Scientist: What is the target, and where does the binder sit?

Colleague: It is a fungal kinesin light chain, possibly just one domain. The site is a largely helical surface mixing charged and hydrophobic side chains.

Scientist: The target sequence is: MLTSIGNLASTFWKQGRWEEAEKLNIRVLEARKTKLGANHPDTLVSMGNLASTYRIQGRWKEAEKLEVQALEMSKMKLGTDHPDTLASMNDLAGIYWDSTRFEEAKTLMRHCVQLRGVRLGDKHLDYLSAAKTLARWES

The starting design, a 75-residue minibinder, is: MMTFEDLQILSAELLAGSDTLTMDEAKIRFEQIAEEFKVSQLTSTDPEALPEDKVDRLIDIQRGVFLRNLRPKKR

Modelled complex:
């Protein structure tokens, strides 16, 4: 139920109604914090979803605040090498890139690519995706 | 022209239907959909077509959302 309410489908079907999508994402995040706890993986997903909504709107400071929080909680609960931690790292780098913090973005993405390479190998789709993004940013 | 809303909808449908796909199959399908979006935008004569750097940024954002919500079905 909570997953269905906060799913991408609900948020994305209301593209162009960003205030309504934001309100839905906030309600899901609050409900998950209450029911599952602030450190629960599903709560961290909700934080990332809300951060992406802010990022699409160009609200980069709000997006950064949430993604930094999700990254730190993910490091603490799951470890620095966990796929969810690396996903948060990737997305935070994207927020830096979109807000013209190019060197911070590249530094963080290089770290993400390195860790994905070590943990997953250079043929894994997550590694290849991050490496392709970094190559675009460095060209 | 395939819009960013279309990419979001197709991405969400892929997540909803991913029960029958492995995680790698779902990721491959997402990249196919994202490439269709990019080609559609870059070859369109629609005056609202987006420049390549904006298209790449939107795809990056949507990929992050897709991957974050793509979960093994029950572990």
């Amino acid at each position: 139920m909570l997953t269905s309410i906060g799913n991408l489908a609900s948020t994305f079907w209301k593209q162009g109604r960003w205030e309504e999508a934001e309100k839905l994402n906030i309600r899901v995040l609050e409900a998950r914090k209450t029911k599952l706890g602030a450190n629960h993986p599903d709560t961290l997903v909700s934080m990332g979803n809300l951060a992406s909504t802010y990022r699409i709107q160009g609200r980069w400071k709000e997006a950064e605040k949430l993604e930094v929080q999700a990254l730190e909680m993910s490091k603490m609960k799951l470890g620095t090498d966990h796929p969810d931690t690396l996903a948060s790292m990737n997305d935070l780098a994207g927020i830096y890139w979109d807000s013209t913090r190019f060197e911070e973005a590249k530094t963080l993405m290089r770290h993400c690519v390195q860790l994905r390479g070590v943990r997953l190998g250079d043929k894994h789709l997550d590694y290849l995706s991050a490496a392709k993004t970094l190559a675009r940013w460095e060209s | 022209m395939m819009t960013f809303e279309d990419l979001q909808i197709l991405s969400a449908e892929l997540l909803a239907g991913s029960d029958t796909l492995t995680m790698d199959e779902a990721k491959i399908r997402f990249e196919q959909i994202a490439e269709e979006f990019k080609v559609s935008q870059l070859t369109s004569t629609d005056p609202e077509a987006l420049p390549e750097d904006k298209v790449d940024r939107l795809i990056d954002i949507q990929r992050g959302v897709f991957l974050r919500n793509l979960r093994p079905k029950k572990r």

Colleague: Its third helix makes most of the contacts. All the structures and effects we discuss are computed predictions about the interface, not measurements.

Scientist: The first round is D56Y. The binder's D56, in helix 3, forms a salt bridge with target R136.

Colleague: Predicted affinity holds about level, so the starting design remains the incumbent, our best so far. Tyrosine still lies against R136 and the binder shifts, suggesting this bridge is dispensable.

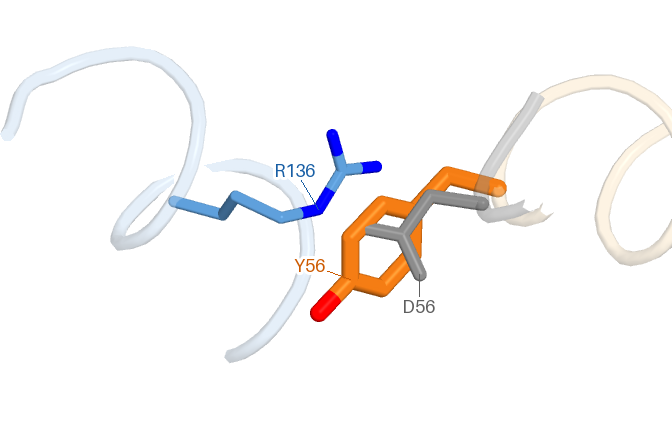
D56Y beside target R136, with the old side chain gray, the new one orange and target residues blue. In every panel, a dashed line is a polar contact in that particular model; the text follows the consensus of the predictions, so the two can differ.

Scientist: What about K27A? This helix 2 lysine rests on target L125 and pairs with D126.

Colleague: The variant is far less likely to bind, by the model. Alanine reaches neither residue, and the binder moves. Lysine's length and positive charge probably anchor this helix.

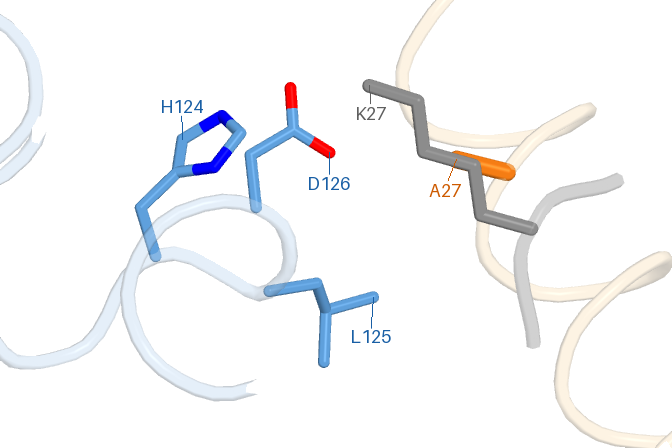
K27A with target H124, L125 and D126.

Scientist: Next is Q8D/N69F. Binder Q8, in helix 1, grazes target I56, and N69, in helix 3, hydrogen-bonds to target N49.

Colleague: It scores far below the incumbent and cannot be placed reliably. Phenylalanine cannot make that hydrogen bond, and aspartate brings charge near a hydrophobic residue, so either could be responsible.

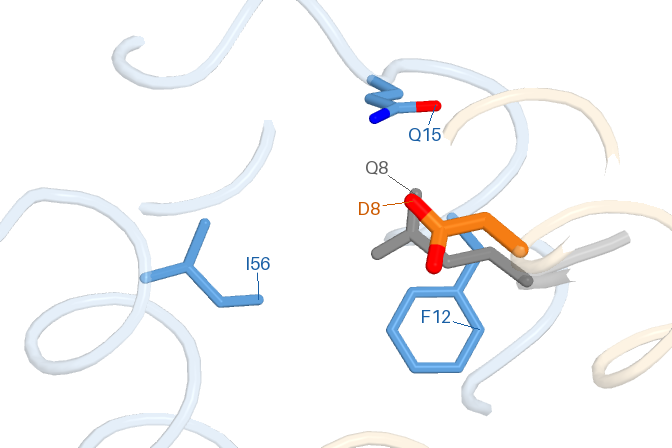
Q8D, laid onto the earlier design's pose, with target F12, Q15 and I56.

Scientist: And F4W/D60N? Binder F4, in helix 1, leans on target I56, while D60, in helix 3, pairs with R136.

Colleague: Predicted affinity falls sharply, and the binder's position becomes uncertain. Tryptophan may be too large, or neutral asparagine may hold the arginine poorly.

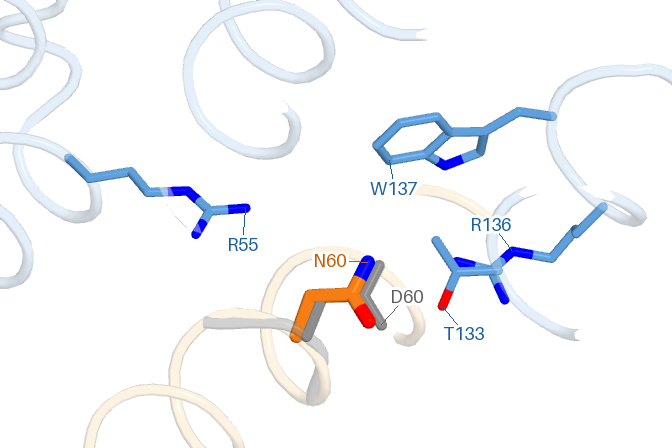
D60N with target R55, T133, R136 and W137.

Scientist: Now D56P/L67N, both in helix 3. D56 has its bridge to target R136, and L67 only brushes target D126.

Colleague: Predicted affinity increases, making this the incumbent. Proline still touches R136, and asparagine stays marginal. Binder E31 takes over from D24 and K27 against target L125, while binder R68 loses target E67 but bonds to the backbone of G48. That resettling may help, though neither replacement can be credited alone.

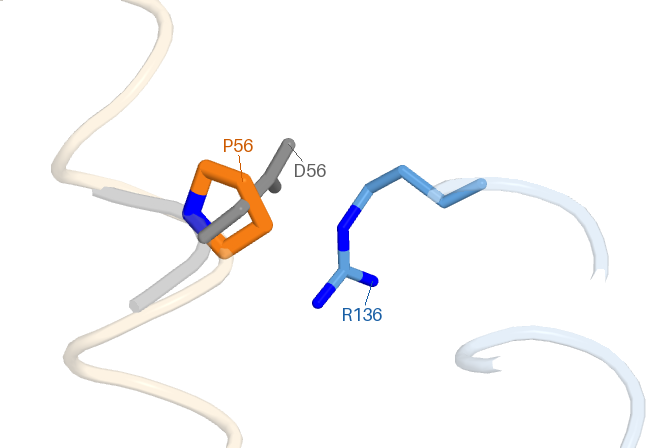
D56P beside target R136.

Scientist: Then P56Y/R68Q. P56 touches target R136. Binder R68 lies across target V45 and G48, hydrogen-bonds to G48, N49 and S52, and pairs with D91.

Colleague: Predicted affinity decreases steeply. Tyrosine keeps the R136 contact, but glutamine retains only the packing against V45 and G48. Since tyrosine was tolerated earlier, losing arginine's polar network is the likelier cause.

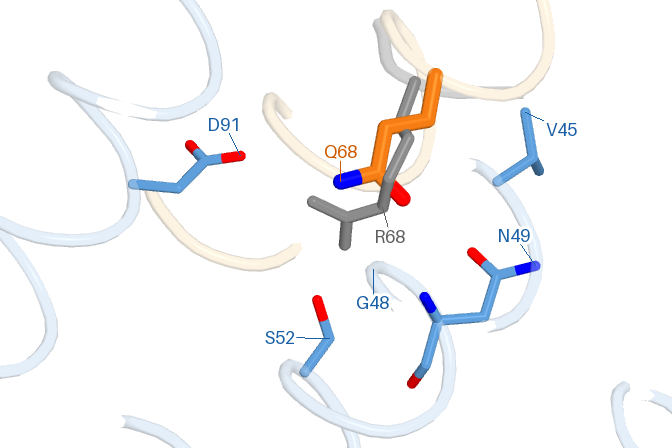
R68Q with target V45, G48, N49, S52 and D91.

Scientist: How about E5Q/P56F? Binder E5, in helix 1, skims target K14 and Q15, and P56 meets R136.

Colleague: This scores above the incumbent and takes its place. Glutamine lightly touches target Q15 and G16, and phenylalanine lies against R136. An aromatic ring can suit arginine's flat, charged end, but the contacts change too little to explain the gain.

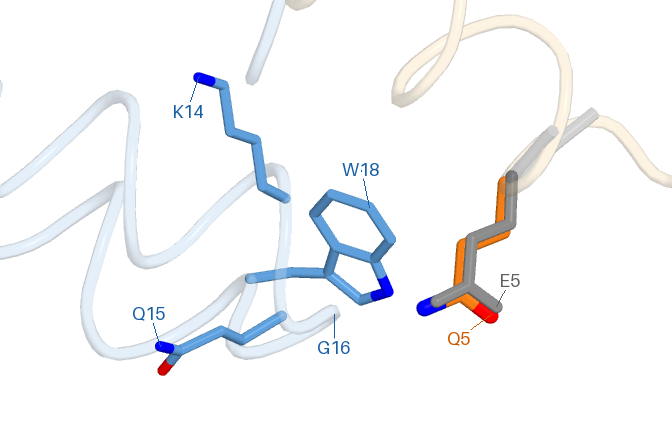
E5Q with target K14, Q15, G16 and W18.

Scientist: What does R71G do? That helix 3 arginine forms a salt bridge with target D84.

Colleague: Predicted affinity hardly moves, and the incumbent stays. Glycine gives up the bridge, while binder Q8 gains target W13 and K14, and L58 gains I56. Either the bridge contributes little or those contacts compensate.

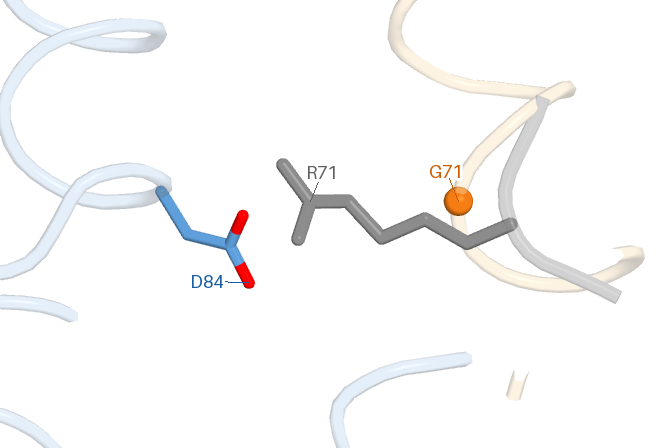
R71G beside target D84.

Scientist: Next, K27F/F56R. Binder K27 pairs with target D126, and F56 rests against R136.

Colleague: By the model, it is much less likely to bind. Phenylalanine loses the bridge, and the new arginine puts positive charge beside R136. Both plausibly hurt, and removing K27 was already costly by itself.

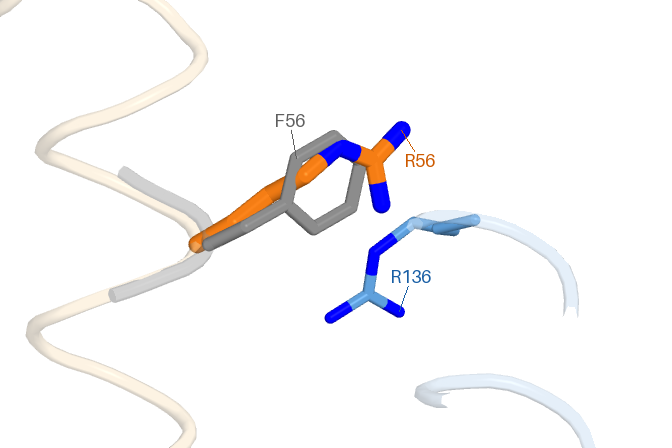
F56R beside target R136.

Scientist: And A12R/I61Y? Binder A12, in helix 1, just reaches target K14. I61, in helix 3, nestles against target S52, R55 and I56.

Colleague: Predicted affinity falls a long way, with no dependable placement. Arginine might repel K14, or tyrosine might crowd a spot that fits isoleucine.

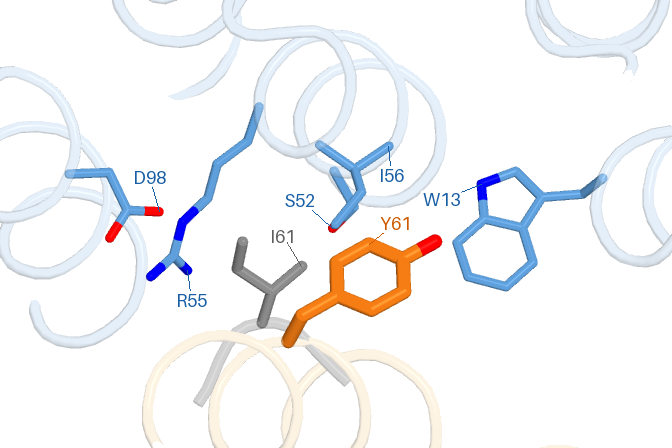
I61Y with target W13, S52, R55, I56 and D98.

Scientist: Now P72E. This helix 3 proline has no lasting contact with the target.

Colleague: Predicted affinity rises, and this becomes the incumbent. Glutamate forms a salt bridge with target R32 and touches V45, apparently outweighing the nearby negative charge of D42. Removing proline may also steady the helix. Elsewhere, binder F4 gains target W18, and Q8 gains W13 and K14.

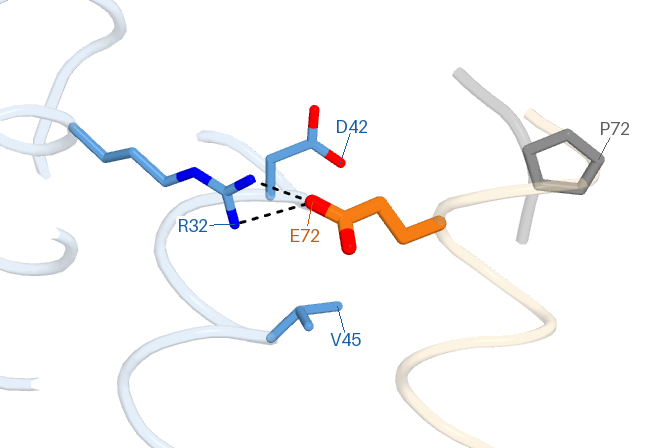
P72E, with the old binder laid onto the new pose, beside target R32, D42 and V45.

Scientist: What about F56D/V65I, both in helix 3? F56 contacts target R136, and V65 contacts W13.

Colleague: It scores level with the incumbent, which stays. Aspartate restores the R136 bridge and isoleucine adds target S52, but the recent gains at binder F4 and Q8 disappear. These changes may cancel.

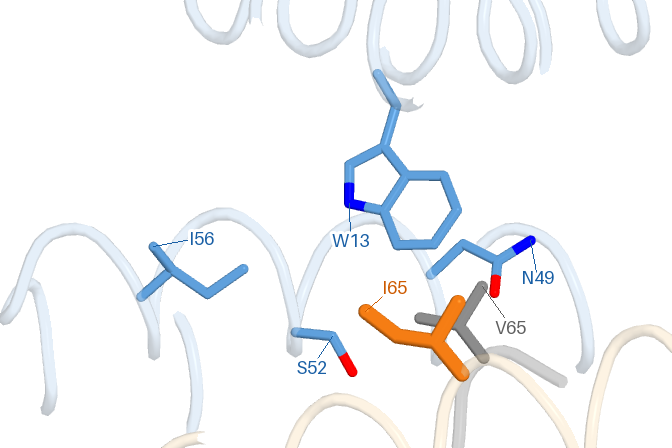
V65I with target W13, N49, S52 and I56.

Scientist: Then D60Q/E72D. Binder D60 pairs with target R136, and E72 with R32.

Colleague: Predicted affinity decreases greatly, and no trustworthy arrangement emerges. Glutamine removes the charge at 60, while the shorter aspartate may fall short of R32. Their effects cannot be separated.

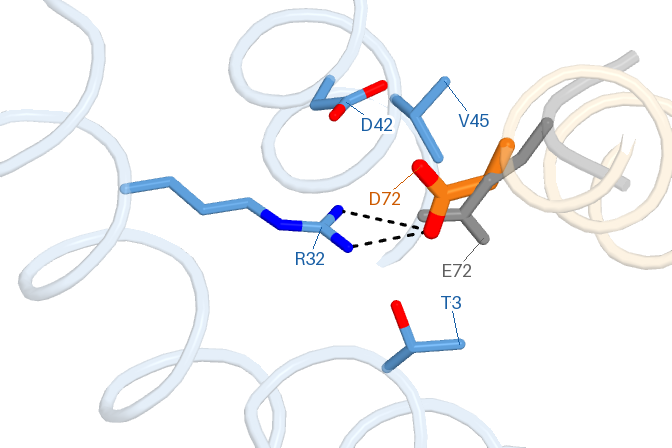
E72D with target T3, R32, D42 and V45.

Scientist: And R68K/E72F? Binder R68 holds its network around target G48 and D91, and E72 holds R32.

Colleague: The pair scores far below the incumbent. Lysine bridges to target E67 and D91 but loses the hydrogen bonds. Phenylalanine touches target T3 and D42 without the R32 bridge. Both losses probably matter.

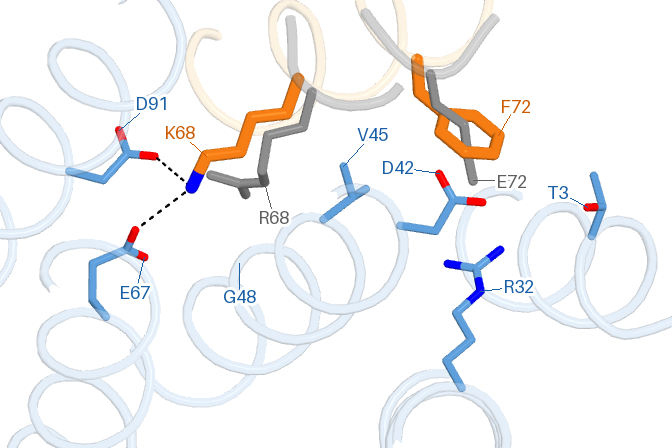
R68K/E72F with target R32, D42, V45, G48, E67 and D91.

Scientist: Next is D24F/R68K. Binder D24, in helix 2, grazes target H124, and R68 has that same network.

Colleague: Predicted affinity falls heavily. Phenylalanine reaches target L125, which binder E31 leaves. Lysine keeps V45, G48 and D91, yet again lacks the hydrogen bonds. Charge alone seems insufficient at 68, though D24F may share the blame.

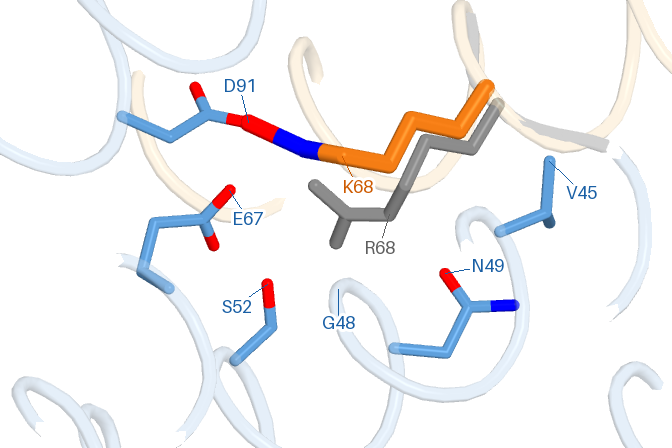
R68K with target V45, G48, N49, S52, E67 and D91.

Scientist: How about R71W/E72Y? Binder R71 pairs with target D84, and E72 with R32.

Colleague: It is far less likely to bind, by the model. Tryptophan covers target P41 and V45 and hydrogen-bonds to D84, while tyrosine touches D42 and V45. Both salt bridges vanish. Since R71 was expendable earlier, losing R32 is the stronger suspect, although the bulky rings could also hurt.

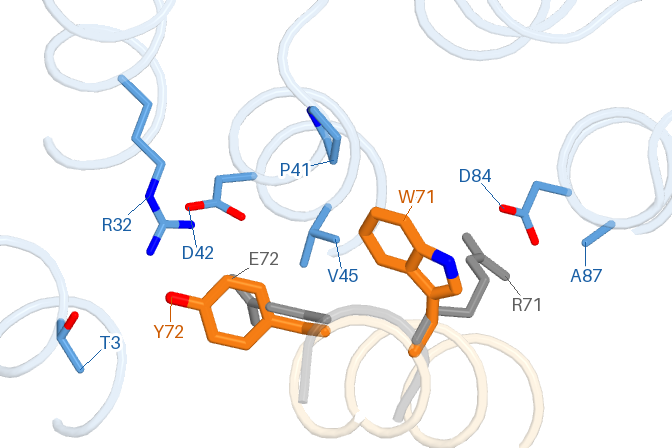
R71W/E72Y with target R32, P41, D42, V45 and D84.

Scientist: Now F56Y/N67A. Binder F56 lies against target R136, and N67 makes no consistent contact.

Colleague: Predicted affinity is essentially unchanged, so the incumbent stands. Tyrosine preserves the contact and alanine adds none, suggesting neither the hydroxyl nor the amide matters much.

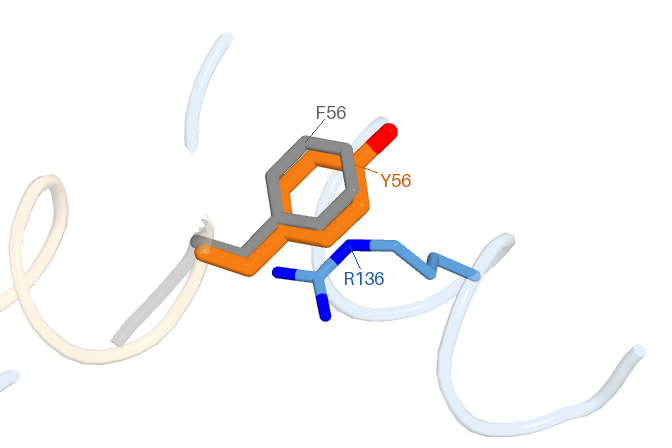
F56Y beside target R136.

Scientist: And F56Y/D60E? Both original residues meet target R136, D60 through a salt bridge.

Colleague: It scores about even, and the incumbent is kept. Tyrosine stays against R136, while glutamate retains the bridge and adds a hydrogen bond to target T133. Position 60 appears to need negative charge more than a particular length.

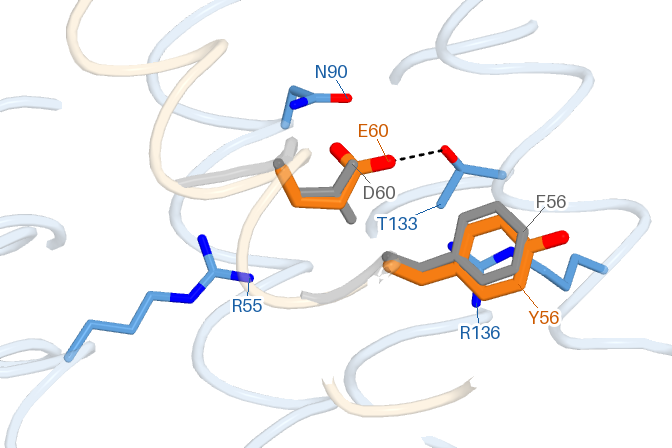
F56Y/D60E with target R55, N90, T133 and R136.

Scientist: What about I61Y/E72R? Binder I61 sits against target W13, R55 and I56, and E72 pairs with R32.

Colleague: Predicted affinity decreases markedly. Tyrosine keeps W13 but trades R55 and I56 for W18 and S52. Arginine pairs with target D42, yet faces the positive R32. Binder Q8 and Q62 also lose their hydrogen bonds to W13. Poor fit and repulsion could both contribute.

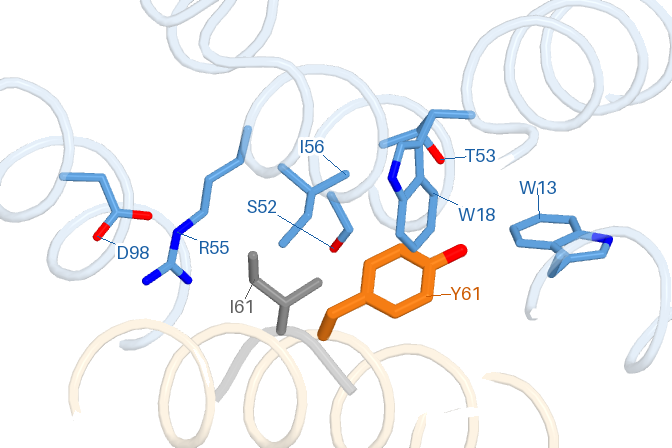
I61Y with target W13, W18, S52, R55 and I56.

Scientist: Which design comes out best overall?

Colleague: The one carrying E5Q/D56F/L67N/P72E. It scores far above the start, with a confidently predicted interface. Its sequence is: MMTFQDLQILSAELLAGSDTLTMDEAKIRFEQIAEEFKVSQLTSTDPEALPEDKVFRLIDIQRGVFNRNLREKKR

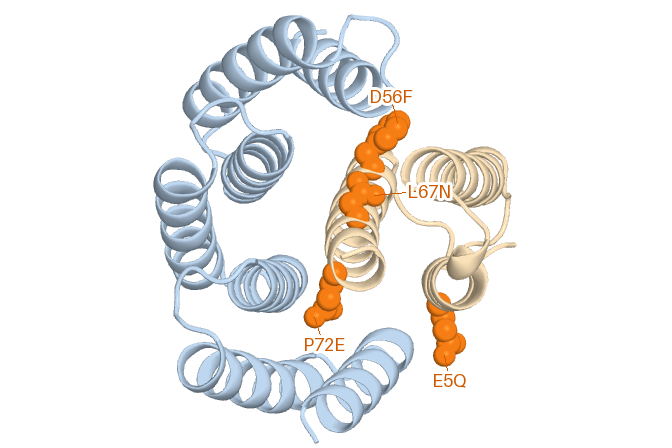
The final complex, with the target pale blue, the binder pale orange and side chains that differ from the start as orange spheres.

Scientist: So what does this target want from a binder?

Colleague: The predictions favor well-placed charges. The clearest evidence, from single replacements, supports lysine at binder position 27 facing target D126 and glutamate at 72 facing R32. Paired replacements suggest arginine at 68, bonding to target G48, N49, S52 and D91, and an acid at 60 for R136.

They also favor hydrophobic binder residues F4, I61 and V65 against the target patch around W13, W18 and I56, with polar Q8 and Q62 bonding to W13 and N69 to N49. Binder positions 56 and 67 accept several side chains, and 71 tolerates glycine.

Avoid removing the key charges, swapping R68 for lysine, or facing the target's arginines with positive residues. Larger rings at 4, 61, 69 and 72 also look unfavorable, though each appears only alongside another replacement.